# Designing an antibody Fv against a Parvarchaeum acidophilus thioesterase superfamily protein

Target, the thioesterase superfamily protein: MENMYSFAEDVKIYDTDAQGIVHYAGYYRFFTDAMQEFIRSKGYKFPIIDDKHWFVVIESNAKYIKSARLGETLTTYLTISKVSNKIIRFDFDIKRDDDIICQGYLLHICIDKNSWKSTEIPQELLDLLNK

Starting Fv, with heavy chain (HC) and light chain (LC) each numbered sequentially: VH: DVQLQESGPSLVKPSQTLSLTCSVTGDSITNDDWSWIRKFPGNRLEYMGYVNDDGKTFYNPSLKSRISITRDTSKNQYYLDLNSVTTEDTATYYCANDDGEYWGQGTLVTVSA VL: DIVLTQSPATLSVTPGNSVSLSCRASQSIDVVLHWYQQKSHESPRLLIKYAKIRDSGIPSRFSGSGSGTDFTLSINSVETEDFGMYFCQQSYNDFTTFGGGTKLEIK

This is the structural model for those sequences.
């Protein structure tokens, strides 16, 4: 199983400003959709992987390289890495054909849903990353 | 109101095992990850490792062959064992939750012949 | 190992003035850096977590900034109770490390 996954989707009107250009915050929808579809493709619902664990974003980043317009199809490529026993990083490249449009990442920490304390990543998710 | 307190000997001979206890009050040790940190003379801090809410342990690689962290949930205590100590292990030893919110008072352990 | 380098080693300040303490990581740790205060004969006290978030009960004169490799703890209008040691800590990878500390002392 590769650590790189991709998800293609069209730019929607609600992603854009009045000129039909993707608003900077709209690229986070593409990141989130790709991440959610990866998790769903493995049989889980985002953000809950089991009854005890939750993943929260502690940092997000995006670099806006080229603009994108309403109606264009963008493909989001993601790479997932275990940074530590408690931290997972998602790296994203958004492309239109071969052109890099936006690059970014989401840094997640695993927490115990009840105590809100940091905790180890469930083995099931680690196994999923290796598939 | 979570409180931690270290206890154990203040003097240990070289080649012996340093053994410390951390007593936790105000929360169950099954609700957090619990760590040991030591401070050497000269103010250098070293993270030693932790035991998680399920009882699994994670150790600093530099200590891996000598360290053991264990717990007793019925006493709400967790423990440090450091084998084969030398004078280089002289330090103030702290217990803390791994997120660093709660710390014990610290106990000075001197390793001397 | 991720090495954290704190500077300066000692910082002398008159109460009421503002100071900044530096922590530089040997590689990117994103925002996974924490700041502690330790006064003489006391345990460390968590001040700032994840580079920028004050822990509960920490006065607003303390603030943190930075990401990647360069981090700063700022103390606006230093009070006499603020003198002591300040340490940074990274928990980005499994091998948590601390900086060497900065001593904040009265000028």
């Amino acid at each position: 199983m590769e650590n790189m996954y991709s998800f293609a989707e069209d730019v929607k009107i609600y992603d854009t400003d009045a000129q039909g250009i993707v608003h900077y915050a709209g690229y986070y929808r593409f990141f989130t959709d790709a991440m959610q579809e990866f998790i769903r493709s493995k049989g889980y619902k985002f953000p809950i992987i089991d009854d005890k664990h939750w993943f929260v974003v502690i940092e997000s980043n995006a670099k806006y390289i080229k603009s994108a317009r309403l109606g264009e199809t963008l493909t989001t490529y993601l790479t997932i890495s275990k940074v530590s026993n408690k931290i997972i990083r998602f790296d994203f490249d958004i492309k239109r054909d071969d052109d890099i449009i936006c690059q970014g990442y989401l840094l997640h920490i695993c927490i115990d849903k009840n105590s809100w304390k940091s905790t180890e990543i469930p083995q099931e998710l680690l196994d999923l990353l290796n598939k | 109101d979570v409180q931690l307190q270290e206890s154990g000997p203040s003097l240990v001979k070289p080649s012996q095992t340093l053994s410390l206890t951390c007593s936790v009050t105000g929360d169950s040790i099954t609700n957090d990850d619990w760590s040991w940190i030591r401070k050497f003379p000269g103010n250098r801090l070293e993270y030693m490792g932790y035991v998680n809410d399920d009882g699994k342990t994670f150790y600093n690689p530099s200590l891996k062959s000598r360290i053991s962290i264990t717990r007793d949930t019925s006493k709400n205590q967790y423990y440090l064992d450091l084998n084969s100590v030398t004078t280089e292990d002289t330090a103030t030893y702290y217990c803390a939750n791994d997120d660093g919110e709660y710390w014990g008072q610290g106990t000075l352990v001197t390793v001397s012949a | 190992d991720i090495v954290l380098t704190q500077s300066p080693a000692t910082l002398s300040v008159t109460p009421g003035n503002s100071v900044s303490l530096s922590c530089r990581a040997s590689q990117s740790i994103d925002v996974v850096l924490h700041w502690y205060q330790q006064k003489s004969h006391e345990s460390p006290r968590l001040l700032i977590k994840y580079a920028k978030i004050r822990d509960s009960g920490i006065p607003s004169r303390f603030s943190g900034s930075g990401s990647g490799t360069d981090f700063t703890l700022s103390i606006n209008s230093v009070e006499t109770e603020d003198f002591g040691m300040y340490f940074c800590q990274q928990s980005y990878n499994d091998f948590t490390t601390f900086g060497g500390g900065t001593k904040l002392e009265i000028k």

Every structure and every verdict on binding here comes from computation, with no experimental measurement behind it.

## The light chain loops and the target's strands

Round 1 tries LC D30→F/LC Y92→G, which is predicted to be very harmful. In the starting design, LC D30 forms a salt bridge with target R89 and lies against target L107, though it also sits near the like charge of target E59. LC Y92 rests on target V83. The variant cannot be placed on the target with confidence. Losing the salt bridge and an aromatic ring together may remove too much support, but neither mutation can be blamed individually.

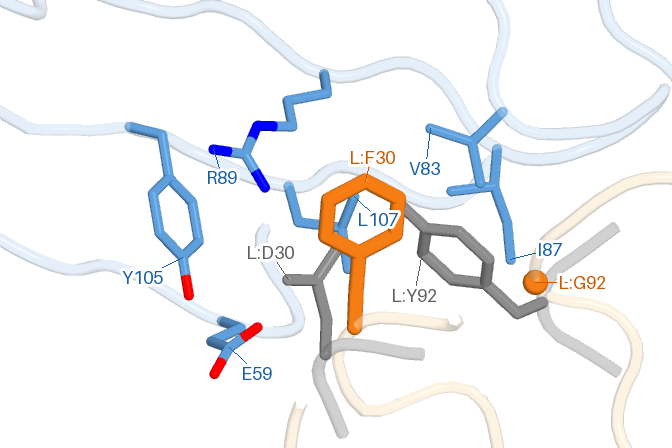
LC D30→F/LC Y92→G beside target E59, V83, I87, R89, Y105 and L107, with old side chains gray, new ones orange and target residues blue. These views use one predicted model apiece and draw its polar contacts as dashes; the text follows the consensus of the predictions, so the two can differ.

In round 2, HC N97→Y/LC V31→Y is also predicted to do great harm. HC N97, in CDR-H3, only grazes target K117, while LC V31, in CDR-L1, leans against target E59. With both tyrosines present, no reliable binding arrangement emerges. Crowding by one of the larger side chains is a possible cause.

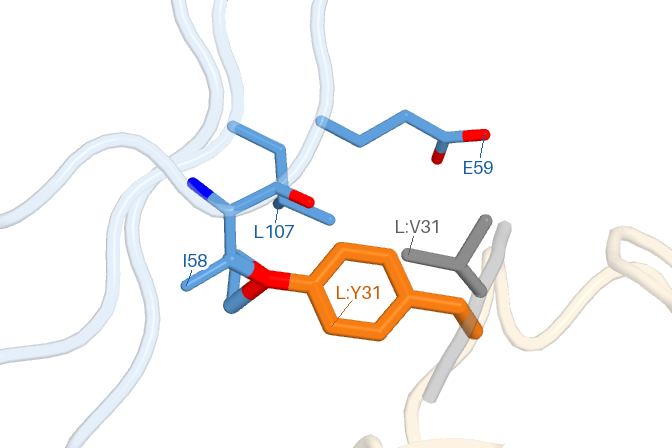
LC V31→Y with target I58, E59 and L107.

Round 3 brings LC D30→T/LC D94→I, and the prediction is severely harmful. LC D94, in CDR-L3, has a salt bridge to target K82, touches target S84 and hydrogen bonds to the backbone of target N85. Isoleucine's side chain cannot supply those polar interactions, and threonine cannot replace the charge pairing of LC D30 with target R89. The model finds no trustworthy pose, so the starting design remains the running best.

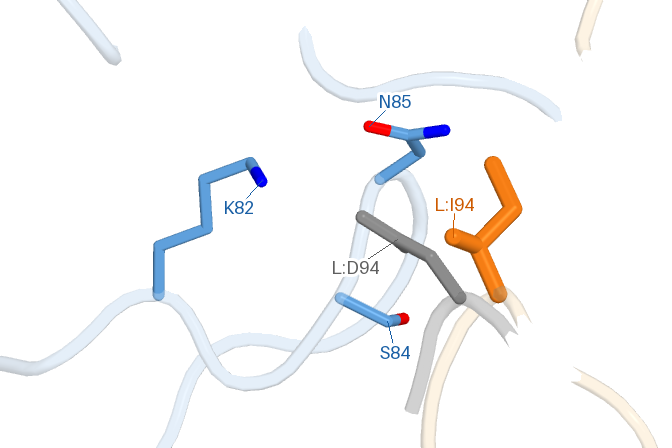
LC D94→I, with the variant laid onto the earlier design's pose, near target K82, S84 and N85.

Round 4 tests LC D30→Y alone, and it is predicted to be helpful. The salt bridge gives way to a hydrogen bond with target R89, and the ring lies across target R89, Y105 and L107. The acid next to target E59 is gone too. Nearby, LC Y92 gains a hydrogen bond to target R89, and LC D94 adds a hydrogen bond and closer contact with target N85. This patch seems to value broad aromatic contact above an opposite charge. The mutation is carried forward in the new running best.

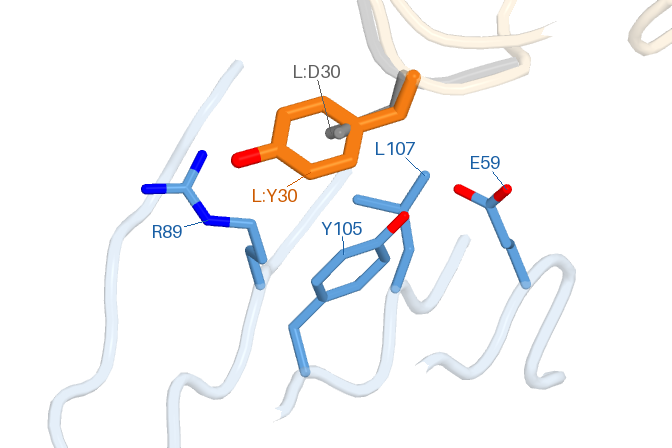
LC D30→Y with target E59, R89, Y105 and L107.

## The heavy chain and the target loop from K117 to E120

For round 5, HC Y50→H/HC Y102→H is predicted to be plainly harmful. HC Y50, in CDR-H2, both hydrogen bonds to target E120 and packs against it, whereas histidine keeps only the hydrogen bond. At HC 102, a faint contact with target K117 disappears. New contacts from HC D33 and HC D53 to target T119 do not make up the difference. The lost packing at HC 50 is a likely cost, though it is not tested separately.

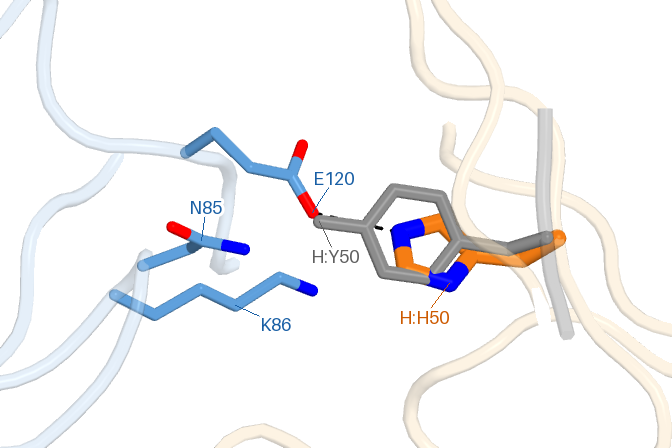
HC Y50→H with target N85, K86 and E120.

The round 6 pair, HC D33→L/HC N52→S, is predicted to be helpful. HC 33, in CDR-H1, exchanges a salt bridge with target K86 for nonpolar contact with target T119. HC N52 hydrogen bonds to and rests against target E120, which the shorter serine hardly reaches. Elsewhere, LC D94 loses its salt bridge to target K82, and HC D54 ends up near the like charge of target E120.

These contacts do not readily explain a gain. Perhaps leucine fits well against the threonine while HC D98 suffices as a partner for target K86, but the credit belongs to the pair. Both mutations join LC Y30 in the running best.

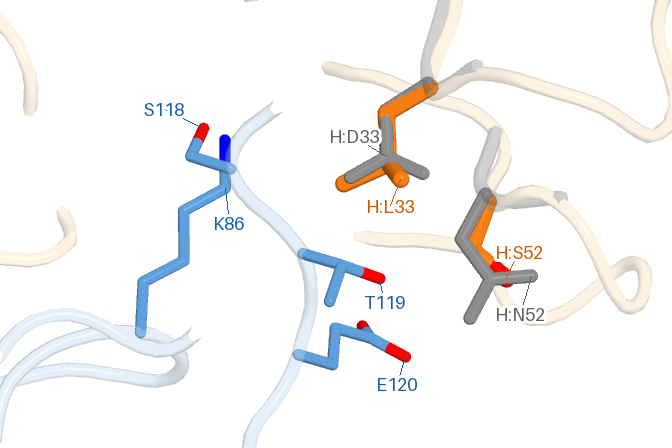
HC D33→L/HC N52→S with target K86, S118, T119 and E120.

## Around target N85 and K86

Round 7 combines HC Y50→N/LC D94→T and is predicted to be highly harmful. In the running best, HC Y50 hydrogen bonds to target N85 and E120. LC D94 sits against target S84 and N85, hydrogen bonding to both the backbone and side chain of the latter. The variant has no dependable pose. Both replacements are polar, so polarity alone appears insufficient, and reach or geometry may matter at one or both sites.

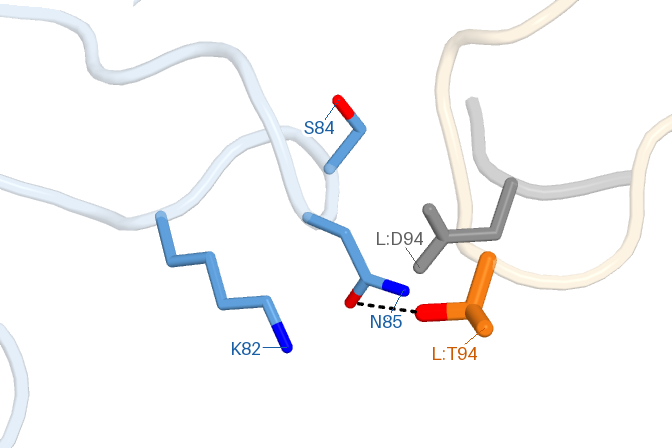
LC D94→T with target K82, S84 and N85.

With LC D94→L on its own in round 8, the predicted harm is again large. Leucine is roughly the shape of aspartate but has no side-chain atoms that can accept hydrogen bonds from target N85, and the complex can no longer be modelled with confidence. Since the salt bridge to target K82 is already absent, those hydrogen bonds are probably what makes the aspartate valuable. This reading also fits rounds 3 and 7, where LC D94 is replaced alongside another residue.

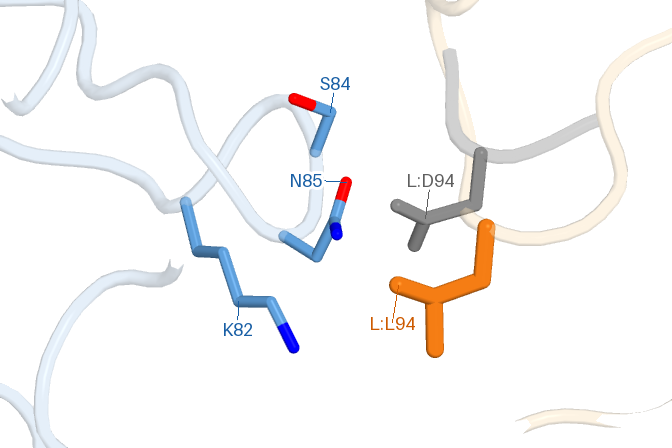
LC D94→L with target K82, S84 and N85.

Round 9, HC L33→F, is predicted to be strongly harmful. The ring keeps leucine's contact with target T119 and extends to target K86 and E120, while HC D53 loses its salt bridge with target K52. Phenylalanine may be too bulky here, pressing on charged residues and shifting the neighbouring loop. Touching more of the target does not guarantee a better fit.

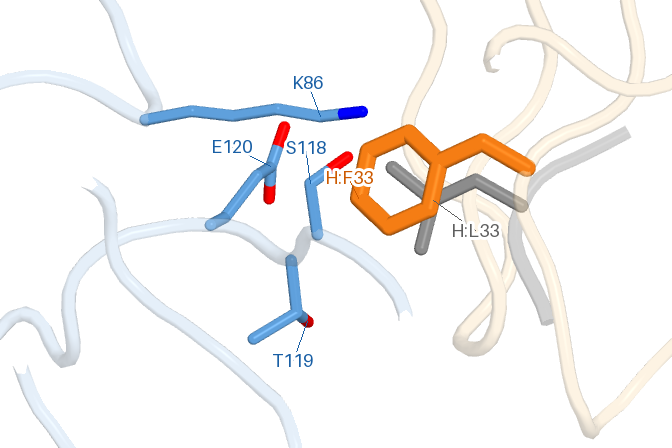
HC L33→F with target K86, S118, T119 and E120.

## The surroundings of target K117

In round 10, HC D32→Q/LC S91→M is predicted to be harmless, with no real gain. Glutamine stays against target K117 but gives up the aspartate's salt bridge. At LC 91, serine brushes target I87, and methionine only brushes that residue and target K86. HC E101 moves into closer contact with target K117 and HC D53 gains a hydrogen bond to target T119, which may offset the loss. The running best is unchanged.

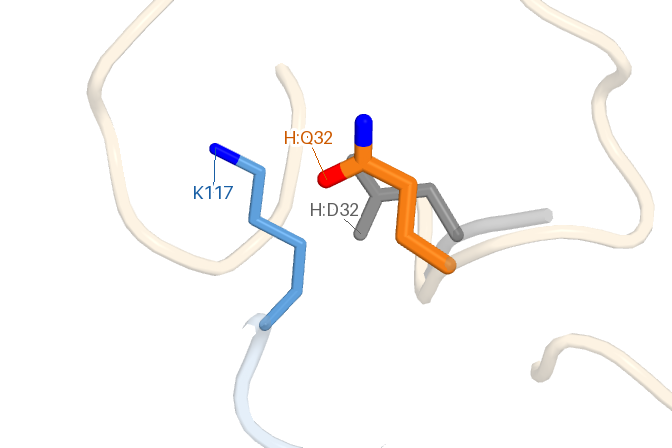
HC D32→Q with target K117.

Round 11 introduces HC D54→Y/HC D99→H, a pair predicted to be very harmful. Tyrosine removes the like charge near target E120 but finds no lasting contact of its own. Histidine preserves the hydrogen bonds of HC D99 to target S118 and adds contact with target K117 and S118. HC D32 stops packing against target K117, while LC Y30 and LC V31 gain contacts with target E59. Little in this accounts for so large a drop, although removing acids from a face that meets several target lysines could contribute.

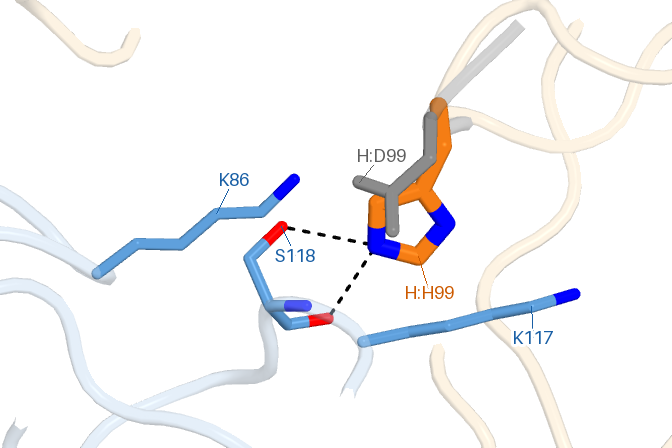
HC D99→H with target K86, K117 and S118.

The prediction for round 12, HC N31→S/HC K56→G, is harmless but no better. HC 31 skims target S115 and K117 as either residue, and glycine at HC 56 loses only a marginal contact with target E120. HC D27 picks up a salt bridge to target K117 without improving the outcome. Both mutated positions appear peripheral, and neither mutation is kept.

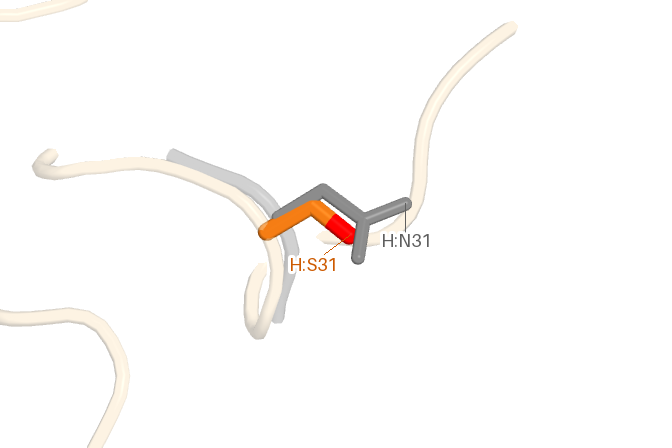
HC N31→S, with no target residue close enough to be drawn.

## The patch around target R89

Round 13 makes the single mutation LC Y92→M, predicted to be clearly harmful. Methionine maintains contact with target V83 but loses the hydrogen bond to target R89. New contacts from LC Y30 and LC V31 to target E59 do not compensate. Tyrosine probably suits this spot because it offers a nonpolar surface to the valine and a polar group to the arginine.

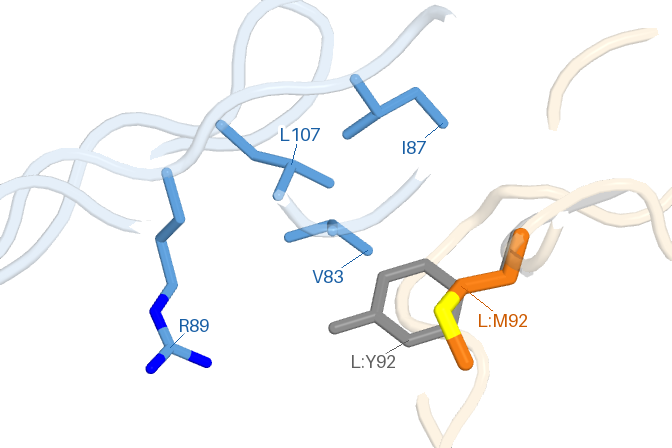
LC Y92→M with target V83, I87, R89 and L107.

Severe harm is predicted for LC Y30→W in round 14. Tryptophan covers target R89, Y105 and L107 as tyrosine does, and also reaches target E59. Across the interface, target K117 loses its salt bridge with HC E101 and gains one with HC D27. The larger ring may be nudging the whole Fv out of position, which suggests that the benefit in round 4 depends on tyrosine's particular size and shape.

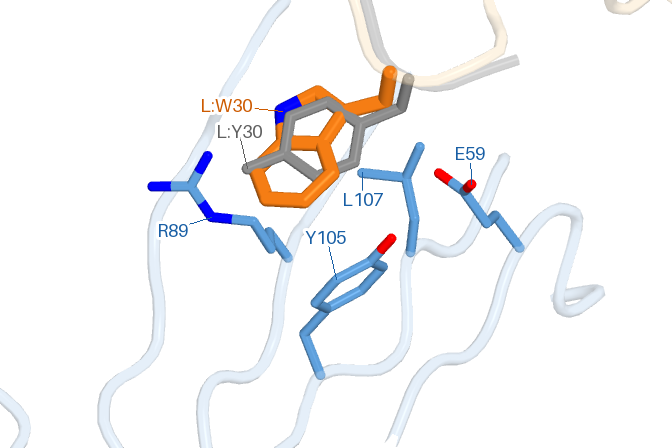
LC Y30→W with target E59, R89, Y105 and L107.

## The CDR-H1 edge and CDR-L2

Round 15 tries HC D27→Y, which is predicted to be harmless and leaves the design about level. The aspartate has no consistent target contact in the running best, and tyrosine only just reaches target S115 and K117. HC D32 loses its salt bridge to target K117 as HC E101 draws closer to that lysine. The ring seems too far out to add anything and is not retained.

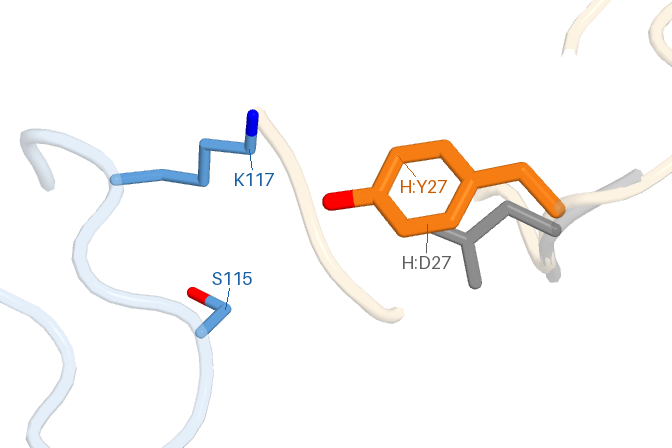
HC D27→Y with target S115 and K117.

In round 16, LC Y50→L is likewise predicted to be harmless, without benefit. Tyrosine spans target I58 and I109, while leucine meets only target I58, and LC S67 gains a hydrogen bond to target E59. A smaller hydrophobic side chain appears adequate here, perhaps helped by that new bond. The running best keeps its tyrosine.

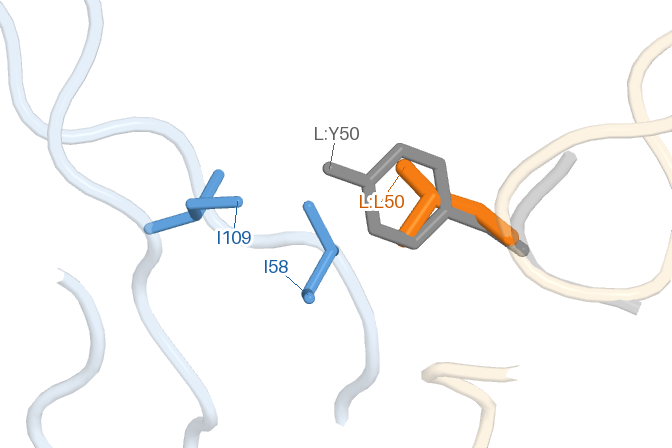
LC Y50→L with target I58 and I109.

## What the target wants from a binder

The overall best is the round 6 design, carrying LC D30→Y/HC D33→L/HC N52→S. It is predicted to be a large improvement on the start, and its interface is modelled with confidence.

Final sequence: VH: DVQLQESGPSLVKPSQTLSLTCSVTGDSITNDLWSWIRKFPGNRLEYMGYVSDDGKTFYNPSLKSRISITRDTSKNQYYLDLNSVTTEDTATYYCANDDGEYWGQGTLVTVSA VL: DIVLTQSPATLSVTPGNSVSLSCRASQSIYVVLHWYQQKSHESPRLLIKYAKIRDSGIPSRFSGSGSGTDFTLSINSVETEDFGMYFCQQSYNDFTTFGGGTKLEIK

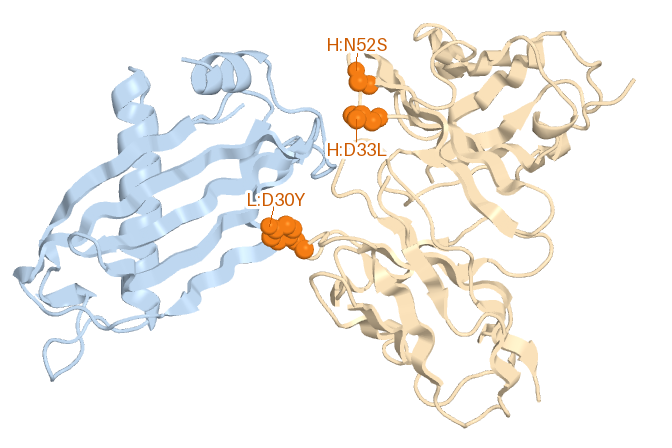
The whole final complex, with the target pale blue, the binder pale orange and side chains that differ from the start as orange spheres.

On the light chain, the predictions favor tyrosine at LC 30 over target R89, Y105 and L107, and tyrosine at LC 92 between target V83 and R89. They favor aspartate at LC 94, hydrogen bonded to target N85. Nonpolar contact from LC V32 to target I87 and from LC 50 to target I58 completes this side, with either tyrosine or leucine accepted at LC 50.

On the heavy chain, they favor leucine at HC 33 against target T119, together with serine at HC 52, and keeping HC Y50 between target N85 and E120. Acids meet the target's lysines: HC D53 pairs with target K52, HC D98 with target K86, and HC D32 and HC E101 with target K117. HC D99 hydrogen bonds to target S118. These acids are not tested singly, and the HC D32 salt bridge appears dispensable.

The predictions weigh against oversized rings, namely tryptophan at LC 30 and phenylalanine at HC 33, and against giving up the hydrogen bonds at LC 92 or LC 94. The substitutions tried at the margins, at HC 27, HC 31, HC 56 and LC 91, bring no expected gain.